The target is ketohydroxyglutarate aldolase from Pseudonocardia, or possibly one domain of it. Its binding site combines largely hydrophobic strands with neighbouring loops that offer exposed backbone and charged side chains.

Target sequence: MSTTGRLLVSVADGHVADDVARACAAAGLQVEKVLTGVGVVVGTCDDPDALRGVTGVAAVEPDREVHLDRDQPGPA

The binder is an antibody Fv with this starting sequence: VH: QVQLVQSGAEVKKPGASVKVSCKAFGYTFTIGVIHWVRQAPGQGLEWVGWIHPLTGRTNYAQKFQGRVTMTRDTSISTAYMELSRLRSDDTAVYYCARHHLTENSVDIWGQGTMVTVSS VL: DIQMTQSPSSVSASVGDRVTIACRASESVEDDLNWYQQRPGKAPQLLIYAASSLQSGVPSRFSGSGSGTDFTLTINSLQPEDFATYYCQQLEYPPHTFGGGTKLEIK

Here is the predicted structure of the unmutated complex.
């Protein structure tokens, strides 16, 4: 599944990741994964700013992997 | 090369503190979670906690709550673990490891930092 | 806390053997289960993540299966370089506990 614009939604302390994921879905997030153990919801959304207003969201960031040398082989 | 490089070995007396560093190379430090795991000589792996580098949020194993502090400096892509009120049973190799969030894998491990606590 | 029970604690086997290592969680961890290989004096290395996904660069003789509470790591056609200790770890809920380890000795 090739999706550009994949987002990492950080769940705030004191909130349940599944509940935050459900609330984000209602705000337009297409939920791909809920990483309960580290409090992160992974997905895509046309309007990331809508997610920042959802109760229990601490941060919304693009899933961008940047290397110091862009042509380096993958992880050793 | 994607790697985590940890600070050198430490020898401490009981009651002291130690701060271990873990510097990330070759990836965007803020998009992965850093776990800390320790291993006493001849023993298994023990989870200490994690830190979110972007937000600074932490989660600690209950056994370490009140004695461990995990921090980071995103400007130098470095995570830290400080353990206070050291005792002889804190003698262990301490590892940092990257949690790749979209793969949900813990794929890159530091080389480990030996902390020896002896009187 | 979720307890991870790993068995056997040690096994001695010959090159070419099929080895199976079990990991049982005290409550469901869904598929949030990793397997690691650790050679003496070295950091752990990821073999399997998400219960059954093979990490890049890991030989295909390694495989993982299971979900919920019961998980298995299988090594088909054991090689001399597979001498190591193997750990499982659950990632579903903090604390992210490890199994006790399985030491694999090659005859």
């Amino acid at each position: 599944m090739s999706t550009t614009g994949r987002l990492l939604v950080s769940v705030a302390d004191g909130h349940v990741a599944d509940d935050v994921a459900r609330a984000c879905a209602a705000a337009g997030l297409q939920v791909e994964k809920v990483l309960t153990g580290v409090g992160v919801v992974v997905g895509t959304c046309d309007d990331p700013d809508a997610l920042r207003g959802v109760t229990g969201v601490a941060a919304v960031e693009p899933d961008r992997e940047v290397h110091l040398d862009r042509d380096q082989p993958g992880p050793a | 090369q994607v790697q985590l490089v940890q600070s050198g070995a430490e020898v401490k007396k009981p009651g002291a503190s130690v701060k271990v560093s873990c510097k990330a190379f070759g990836y965007t430090f803020t998009i992965g979670v850093i776990h800390w795991v320790r291993q006493a000589p001849g023993q298994g792996l023990e989870w200490v906690g994690w830190i979110h580098p972007l937000t600074g949020r932490t989660n600690y194993a209950q056994k370490f709550q009140g004695r461990v502090t995990m921090t980071r400096d995103t400007s130098i892509s470095t995570a830290y673990m400080e353990l206070s009120r050291l005792r002889s049973d804190d003698t262990a190799v301490y590892y940092c490891a990257r949690h790749h969030l979209t793969e949900n894998s813990v794929d890159i491990w530091g080389q480990g930092t030996m902390v020896t606590v002896s009187s | 806390d979720i307890q991870m029970t790993q068995s056997p604690s040690s096994v001695s086997a010959s090159v070419g053997d099929r080895v199976t290592i079990a990991c049982r969680a005290s409550e469901s961890v869904e598929d949030d289960l990793n397997w690691y290989q650790q050679r003496p004096g070295k950091a752990p290395q990821l073999l399997i993540y998400a219960a059954s996904s093979l990490q890049s660069g890991v030989p295909s003789r390694f495989s993982g299966s299971g979900s919920g509470t019961d998980f298995t790591l299988t090594i088909n056609s054991l090689q001399p370089e597979d001498f190591a200790t193997y750990y499982c770890q659950q990632l579903e809920y903090p604390p992210h506990t490890f199994g006790g380890g399985t030491k694999l000795e090659i005859k």

Residues are numbered sequentially along each chain, and binder residues are marked heavy or light. All structures and outcomes here come from computational prediction, not measurement. Each mutant is built on and compared with the template, the best design so far.

## Mutant 1

Against the target, light E92R is predicted to perform better than the starting design, and it becomes the template. This CDR-L3 position hydrogen bonds to target G37, backbone to backbone, with either side chain. The charge reversal may suit an acidic target, although no new salt bridge appears. Elsewhere, heavy Q3 and F25 gain contacts with target P73 to P75.

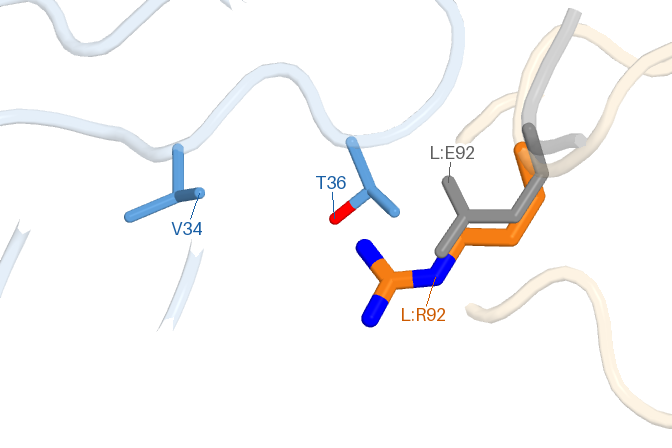
Light E92R is shown with the old side chain in gray, the new one in orange, and target V34 and T36 in blue. Only one of the repeated predictions is pictured each time, with dashes for its possible hydrogen bonds; the text goes by what most predictions agree on, which may be fewer bonds.

## Mutant 2

For heavy H52N + light Y93L, the prediction is enhanced binding, and both changes are carried forward. In CDR-H2, the histidine's hydrogen bond to the backbone of target V38 gives way to one between asparagine and target S10. In CDR-L3, the tyrosine rests against target T36, whereas leucine only grazes T36 and G37. The contacts with target P73 to P75 drop away. A compact amide is a plausible partner for a serine hydroxyl, but either change could supply the gain.

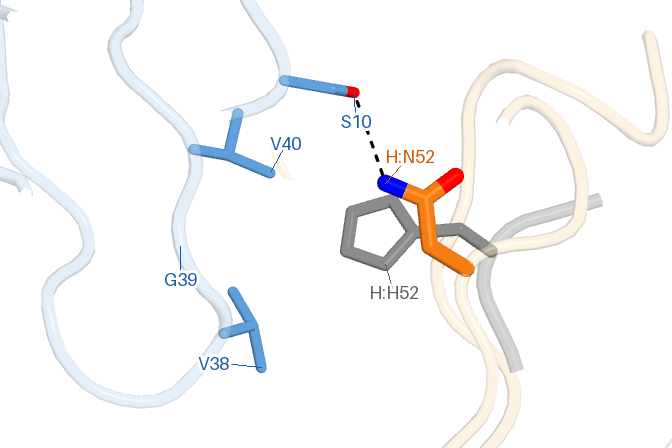
Heavy H52N is shown with target S10, V38, G39 and V40.

## Mutant 3

The computed affinity of heavy G32Y + H100R is similar to that of the template, which is retained. The tyrosine in CDR-H1 brushes target E65, where glycine makes no lasting contact. In CDR-H3, arginine gives up the histidine's hydrogen bond to the same glutamate and finds no stable partner. That bond may be dispensable, or the two changes may offset each other.

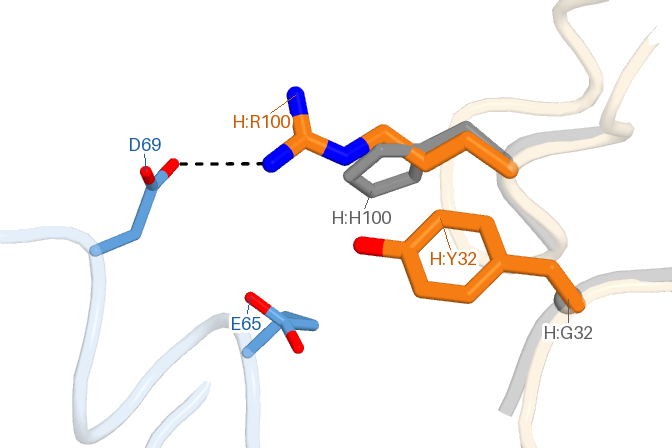
Heavy G32Y + H100R is shown with target E65 and D69.

## Mutant 4

If you make heavy W50Y + T102D, predicted binding goes down. The CDR-H2 tryptophan lies against target G37 and V38 and hydrogen bonds to the G37 backbone; tyrosine keeps only the V38 contact. In CDR-H3, aspartate gains a salt bridge to target R6 but replaces the threonine's hydrogen bond to target D63 with a close approach of like charges. Heavy R57 also loses its salt bridge to target D13. Either change could be costly, and neither is kept.

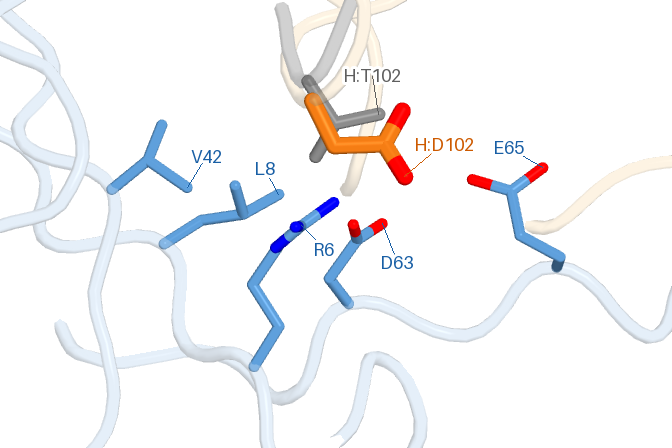
Heavy T102D is shown with target R6, L8, V42, D63 and E65.

## Mutant 5

Within the binder, the heavy T55A change greatly decreases predicted affinity. This CDR-H2 threonine makes only glancing contact with target S10, A58 and A59, and alanine just reaches A58. Such faint contacts do not explain so large a loss. The branched side chain may fill space or support the shape of the loop.

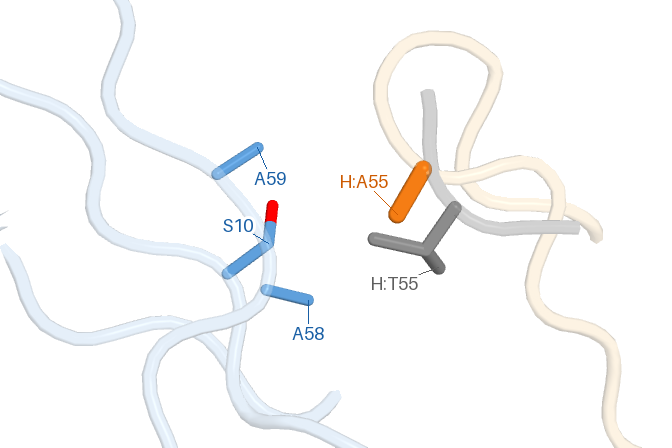
Heavy T55A is shown with target S10, A58 and A59.

## Mutant 6

Against the target, heavy R57N + H99W is predicted to perform far worse than the template. The CDR-H2 arginine hydrogen bonds to the backbone of target V11 and forms a salt bridge with target D13, while the shorter, neutral asparagine does neither. In CDR-H3, tryptophan keeps the histidine's contact with target V38. Heavy W50 and N52 also lose their hydrogen bonds to the target, suggesting that the missing arginine, the added bulk or both disturb the wider fit.

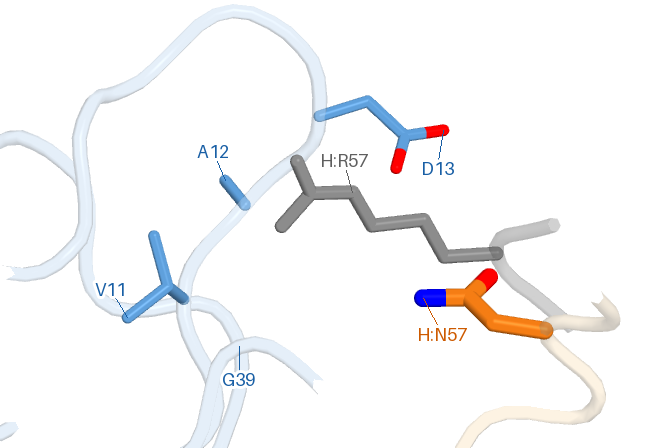
Heavy R57N is shown with target V11, A12, D13 and G39.

## Mutant 7

For heavy V33D + T102V, the prediction is sharply reduced binding. The CDR-H1 valine sits against target V38, which aspartate scarcely reaches, and a charge beside this hydrophobic residue probably carries a desolvation cost. At heavy position 102, valine stays against target R6 and D63 and adds L8, but it has no hydroxyl to bond with D63. The two effects cannot be separated here.

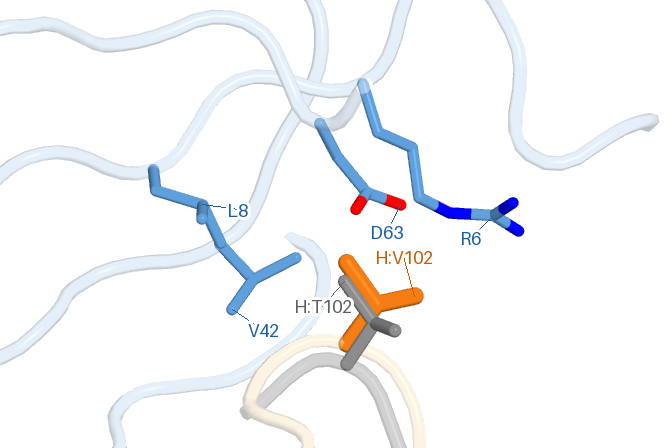
Heavy T102V is shown with target R6, L8, V42 and D63.

## Mutant 8

The modelled affinity of heavy R57H + N104I is much lower than the template's. Histidine still meets target D13, but without the arginine's salt bridge or its hydrogen bond to target V11. In CDR-H3, isoleucine retains the asparagine's contact with target L35 and adds K33, while heavy H100 loses its bond to target E65. As in mutant 6, removing the arginine is a likely cause, though neither mutant isolates it.

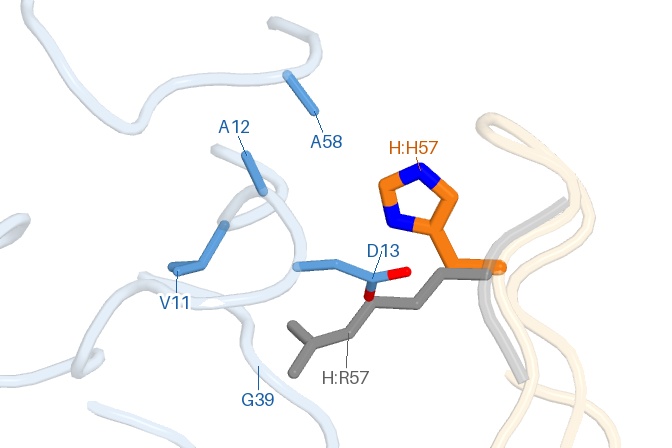
Heavy R57H is shown with target V11, A12, D13, G39 and A58.

## Mutant 9

If you make heavy W50N, binding is expected to fall steeply. Asparagine loses the hydrogen bond to the backbone of target G37, and close packing over G37 and V38 dwindles to a marginal contact with V38. Because this change stands alone, the loss can be assigned to this position. The indole probably suits the target loop by offering a broad surface and a hydrogen bond donor together, at a reach that a small amide cannot match.

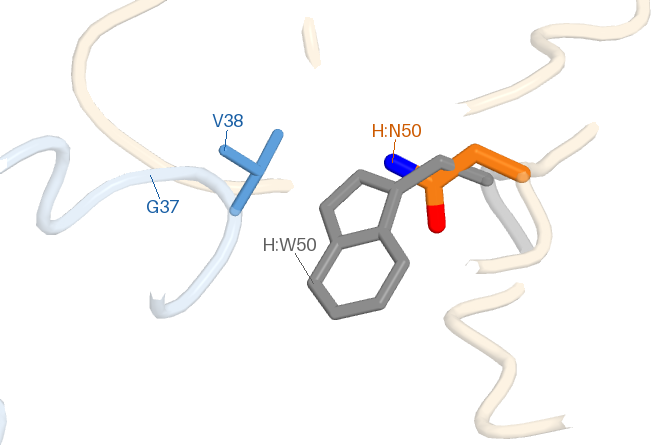
Heavy W50N is shown with target G37 and V38.

## Mutant 10

Within the binder, heavy I31T + light D32E increases predicted affinity, and this mutant becomes the template. In CDR-H1, threonine keeps the isoleucine's contacts with target L8 and E61 and loses the one with E65. A smaller, partly polar side chain may suit this boundary between hydrophobic and acidic surface. The CDR-L1 residue has no persistent target contact before or after, but an indirect contribution remains possible, and the contacts do not settle the source of the gain.

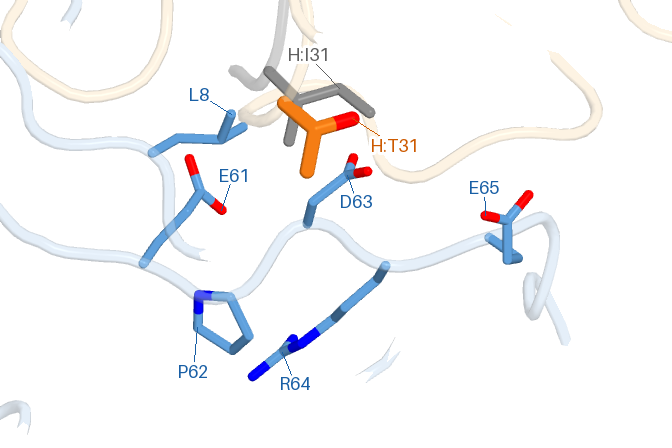
Heavy I31T is shown with target L8 and E61 to E65.

## Mutant 11

Against the target, heavy T55V is predicted to perform on par with the template, so threonine stays. Valine settles against target S10 and A58, which threonine only skims. The two side chains have nearly the same shape, and only threonine has a hydroxyl. Taken with the alanine of mutant 5, this suggests that branched bulk matters more here than polarity.

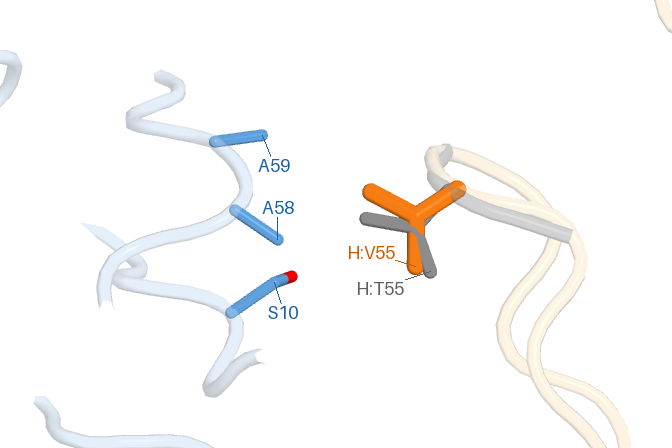
Heavy T55V is shown with target S10, A58 and A59.

## Mutant 12

For heavy T28E + E103W, the prediction is essentially unchanged binding, and neither change is kept. In CDR-H1, glutamate stays at the fringe of target R64, as threonine does, and forms no salt bridge. Heavy position 103 in CDR-H3 holds no lasting contact with either side chain. Elsewhere, heavy T31 gains a backbone hydrogen bond to target E61, and heavy T102 loses its packing against target D63. Both changed positions appear peripheral.

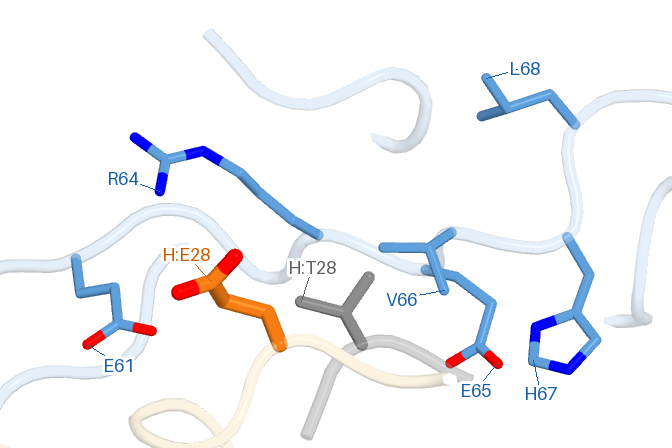
Heavy T28E is shown with target E61 and R64 to L68.

## Mutant 13

The computed affinity of heavy T31V + N52R is lower than the template's. Valine loosens the threonine's contacts with target L8 and E61. Arginine preserves the hydrogen bond to target S10, reaches V40 and forms a salt bridge with E61. However, hydrogen bonds from heavy T30 to target E61 and from heavy T102 to target K33 disappear. A new salt bridge evidently need not pay for disruption around it.

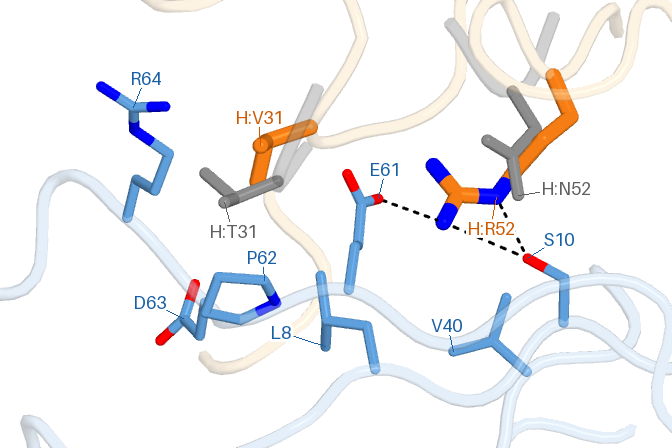
Heavy T31V + N52R is shown with target L8, S10, V40 and E61 to R64.

## Mutant 14

If you make heavy L101W + E103D, predicted binding drops a long way. Tryptophan meets the same hydrophobic patch as the CDR-H3 leucine, formed by target L8, L35 and V40, and aspartate gains a faint contact with target K33. Heavy T31 loses its packing against target E61, and heavy T102 its hydrogen bond to target D63. Since heavy position 103 seems tolerant in mutant 12, crowding by the larger ring is the likelier explanation.

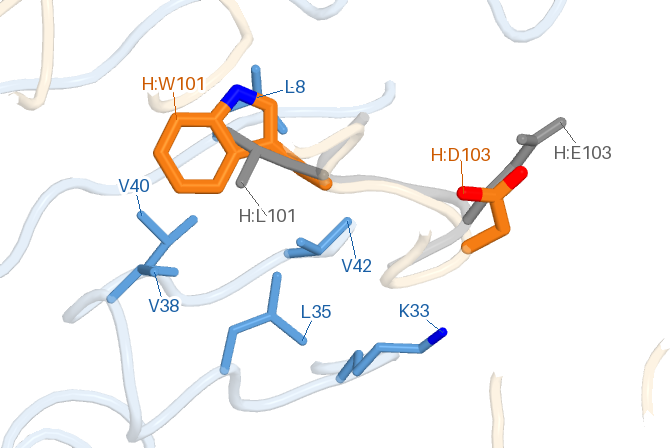
Heavy L101W + E103D is shown with target L8, K33, L35, V38, V40 and V42.

## Mutant 15

Within the binder, heavy V33M + light R92Q decreases modelled affinity. Methionine still lies against target V38, and glutamine keeps the backbone hydrogen bond to target G37, so the contacts leave the loss unexplained. The longer methionine may fit less neatly than valine, or removing the positive charge may undo some of the benefit seen in mutant 1.

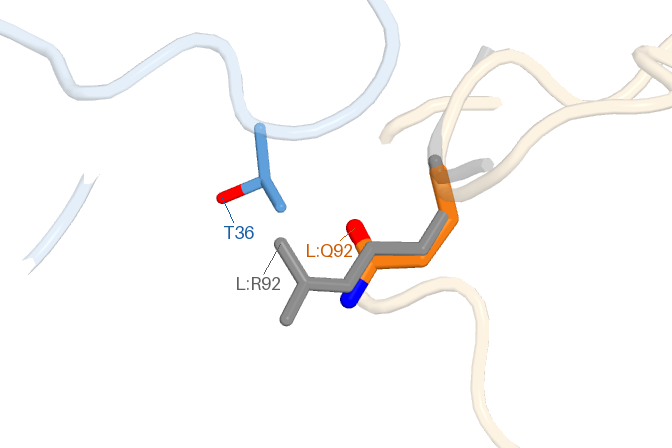
Light R92Q is shown with target T36.

## Mutant 16

Against the target, heavy L54A + light L93I is predicted to perform about as well as the template, which stays in place. The CDR-H2 leucine rests on target A59 and E61, while alanine only grazes them. In the light chain, isoleucine loses weak contacts with target T36 and G37. New contacts from heavy T55 to target A58 and from light R92 to target T36 may compensate, or the two leucines may simply contribute little.

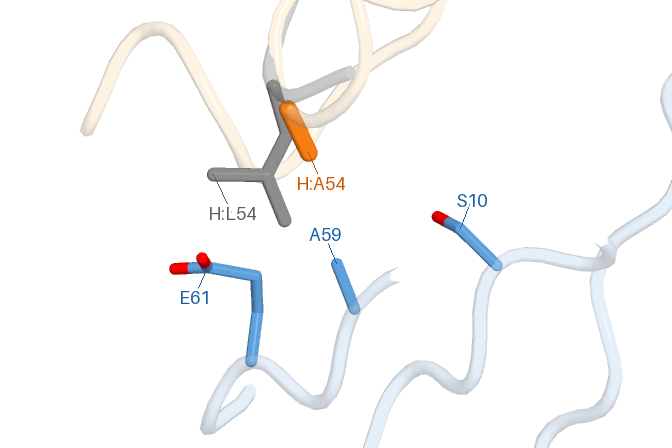
Heavy L54A is shown with target S10, A59 and E61.

## Mutant 17

For heavy N52G + L101V, the prediction is reduced binding. Glycine removes the hydrogen bond to target S10, and valine reaches target L8 and L35 but no longer V40. Heavy R57 also shifts, exchanging its hydrogen bond to the backbone of target V11 for one to V38. Both changes remove side chain volume, so an underfilled interface is a reasonable inference, with the share of each unknown.

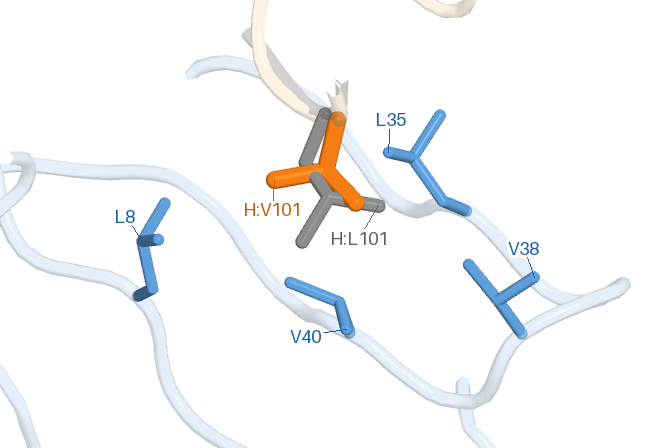
Heavy L101V is shown with target L8, L35, V38 and V40.

## Mutant 18

The predicted affinity of heavy G26W + H99I is far lower than the template's. In CDR-H1, glycine only skirts target V66 and Q72, whereas tryptophan spreads over target L68, Q72, G74 and P75. In CDR-H3, isoleucine loses the histidine's contact with target V38. Added packing on the target's tail may be a poor exchange for that central contact, and replacing glycine could also strain the binder's loop.

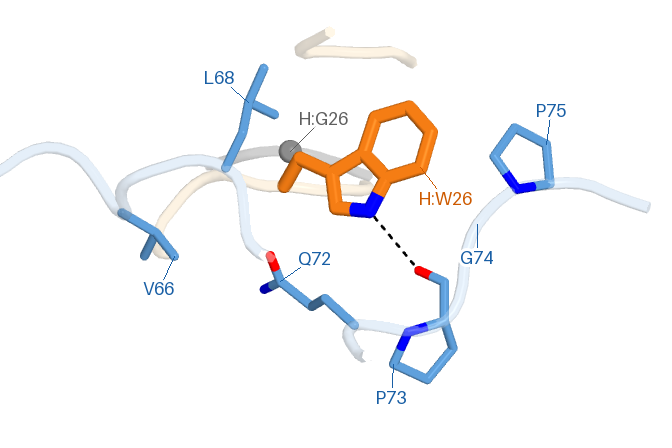
Heavy G26W is shown with target V66, L68 and Q72 to P75.

## The resulting design

The best design is mutant 10, which carries heavy I31T + H52N and light D32E + E92R + Y93L. It is predicted to bind far better than the starting design, and its interface is modelled with confidence.

Final sequence: VH: QVQLVQSGAEVKKPGASVKVSCKAFGYTFTTGVIHWVRQAPGQGLEWVGWINPLTGRTNYAQKFQGRVTMTRDTSISTAYMELSRLRSDDTAVYYCARHHLTENSVDIWGQGTMVTVSS VL: DIQMTQSPSSVSASVGDRVTIACRASESVEDELNWYQQRPGKAPQLLIYAASSLQSGVPSRFSGSGSGTDFTLTINSLQPEDFATYYCQQLRLPPHTFGGGTKLEIK

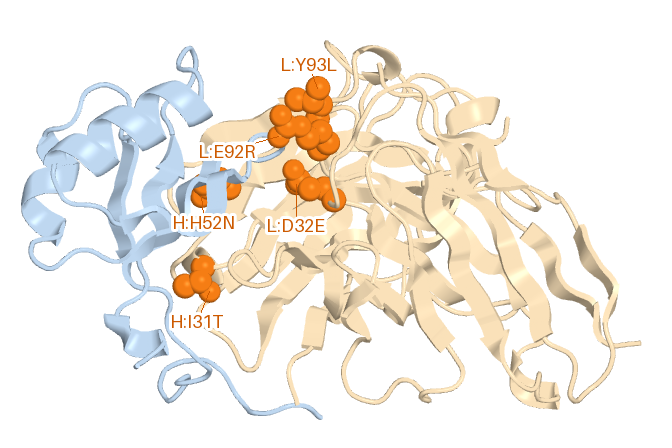
The final complex is shown with the target in pale blue, the binder in pale orange, and side chains that differ from the start as orange spheres.

The predictions favor a binder that encloses target G37 and V38. Heavy W50 supplies a broad ring and a hydrogen bond, heavy V33 and H99 flank the valine, and light R92, P94 and H96 meet the glycine. Arginine is preferred to glutamate at light position 92, even though its hydrogen bond uses the backbone. Next to this loop, the patch of target L8, L35 and V40 appears best served by a medium-sized aliphatic side chain, heavy L101.

Around that core, the favored design matches polar groups: the long, positive heavy R57 with target D13 and the V11 backbone, the compact amide of heavy N52 with target S10, and the hydroxyl of heavy T102 with target D63. It also has threonine at heavy position 31 and a small branched residue at heavy position 55. Only heavy positions 50 and 55 and light position 92 are changed in isolation, so the other preferences are less certain.

The predictions argue against shrinking heavy W50 or T55, replacing heavy R57 or H99, resizing heavy L101, and placing negative charge beside target V38 or D63. Heavy positions 28, 54, 100 and 103 appear more tolerant. Extra contacts bring no predicted benefit in these mutants when the central ones are disturbed.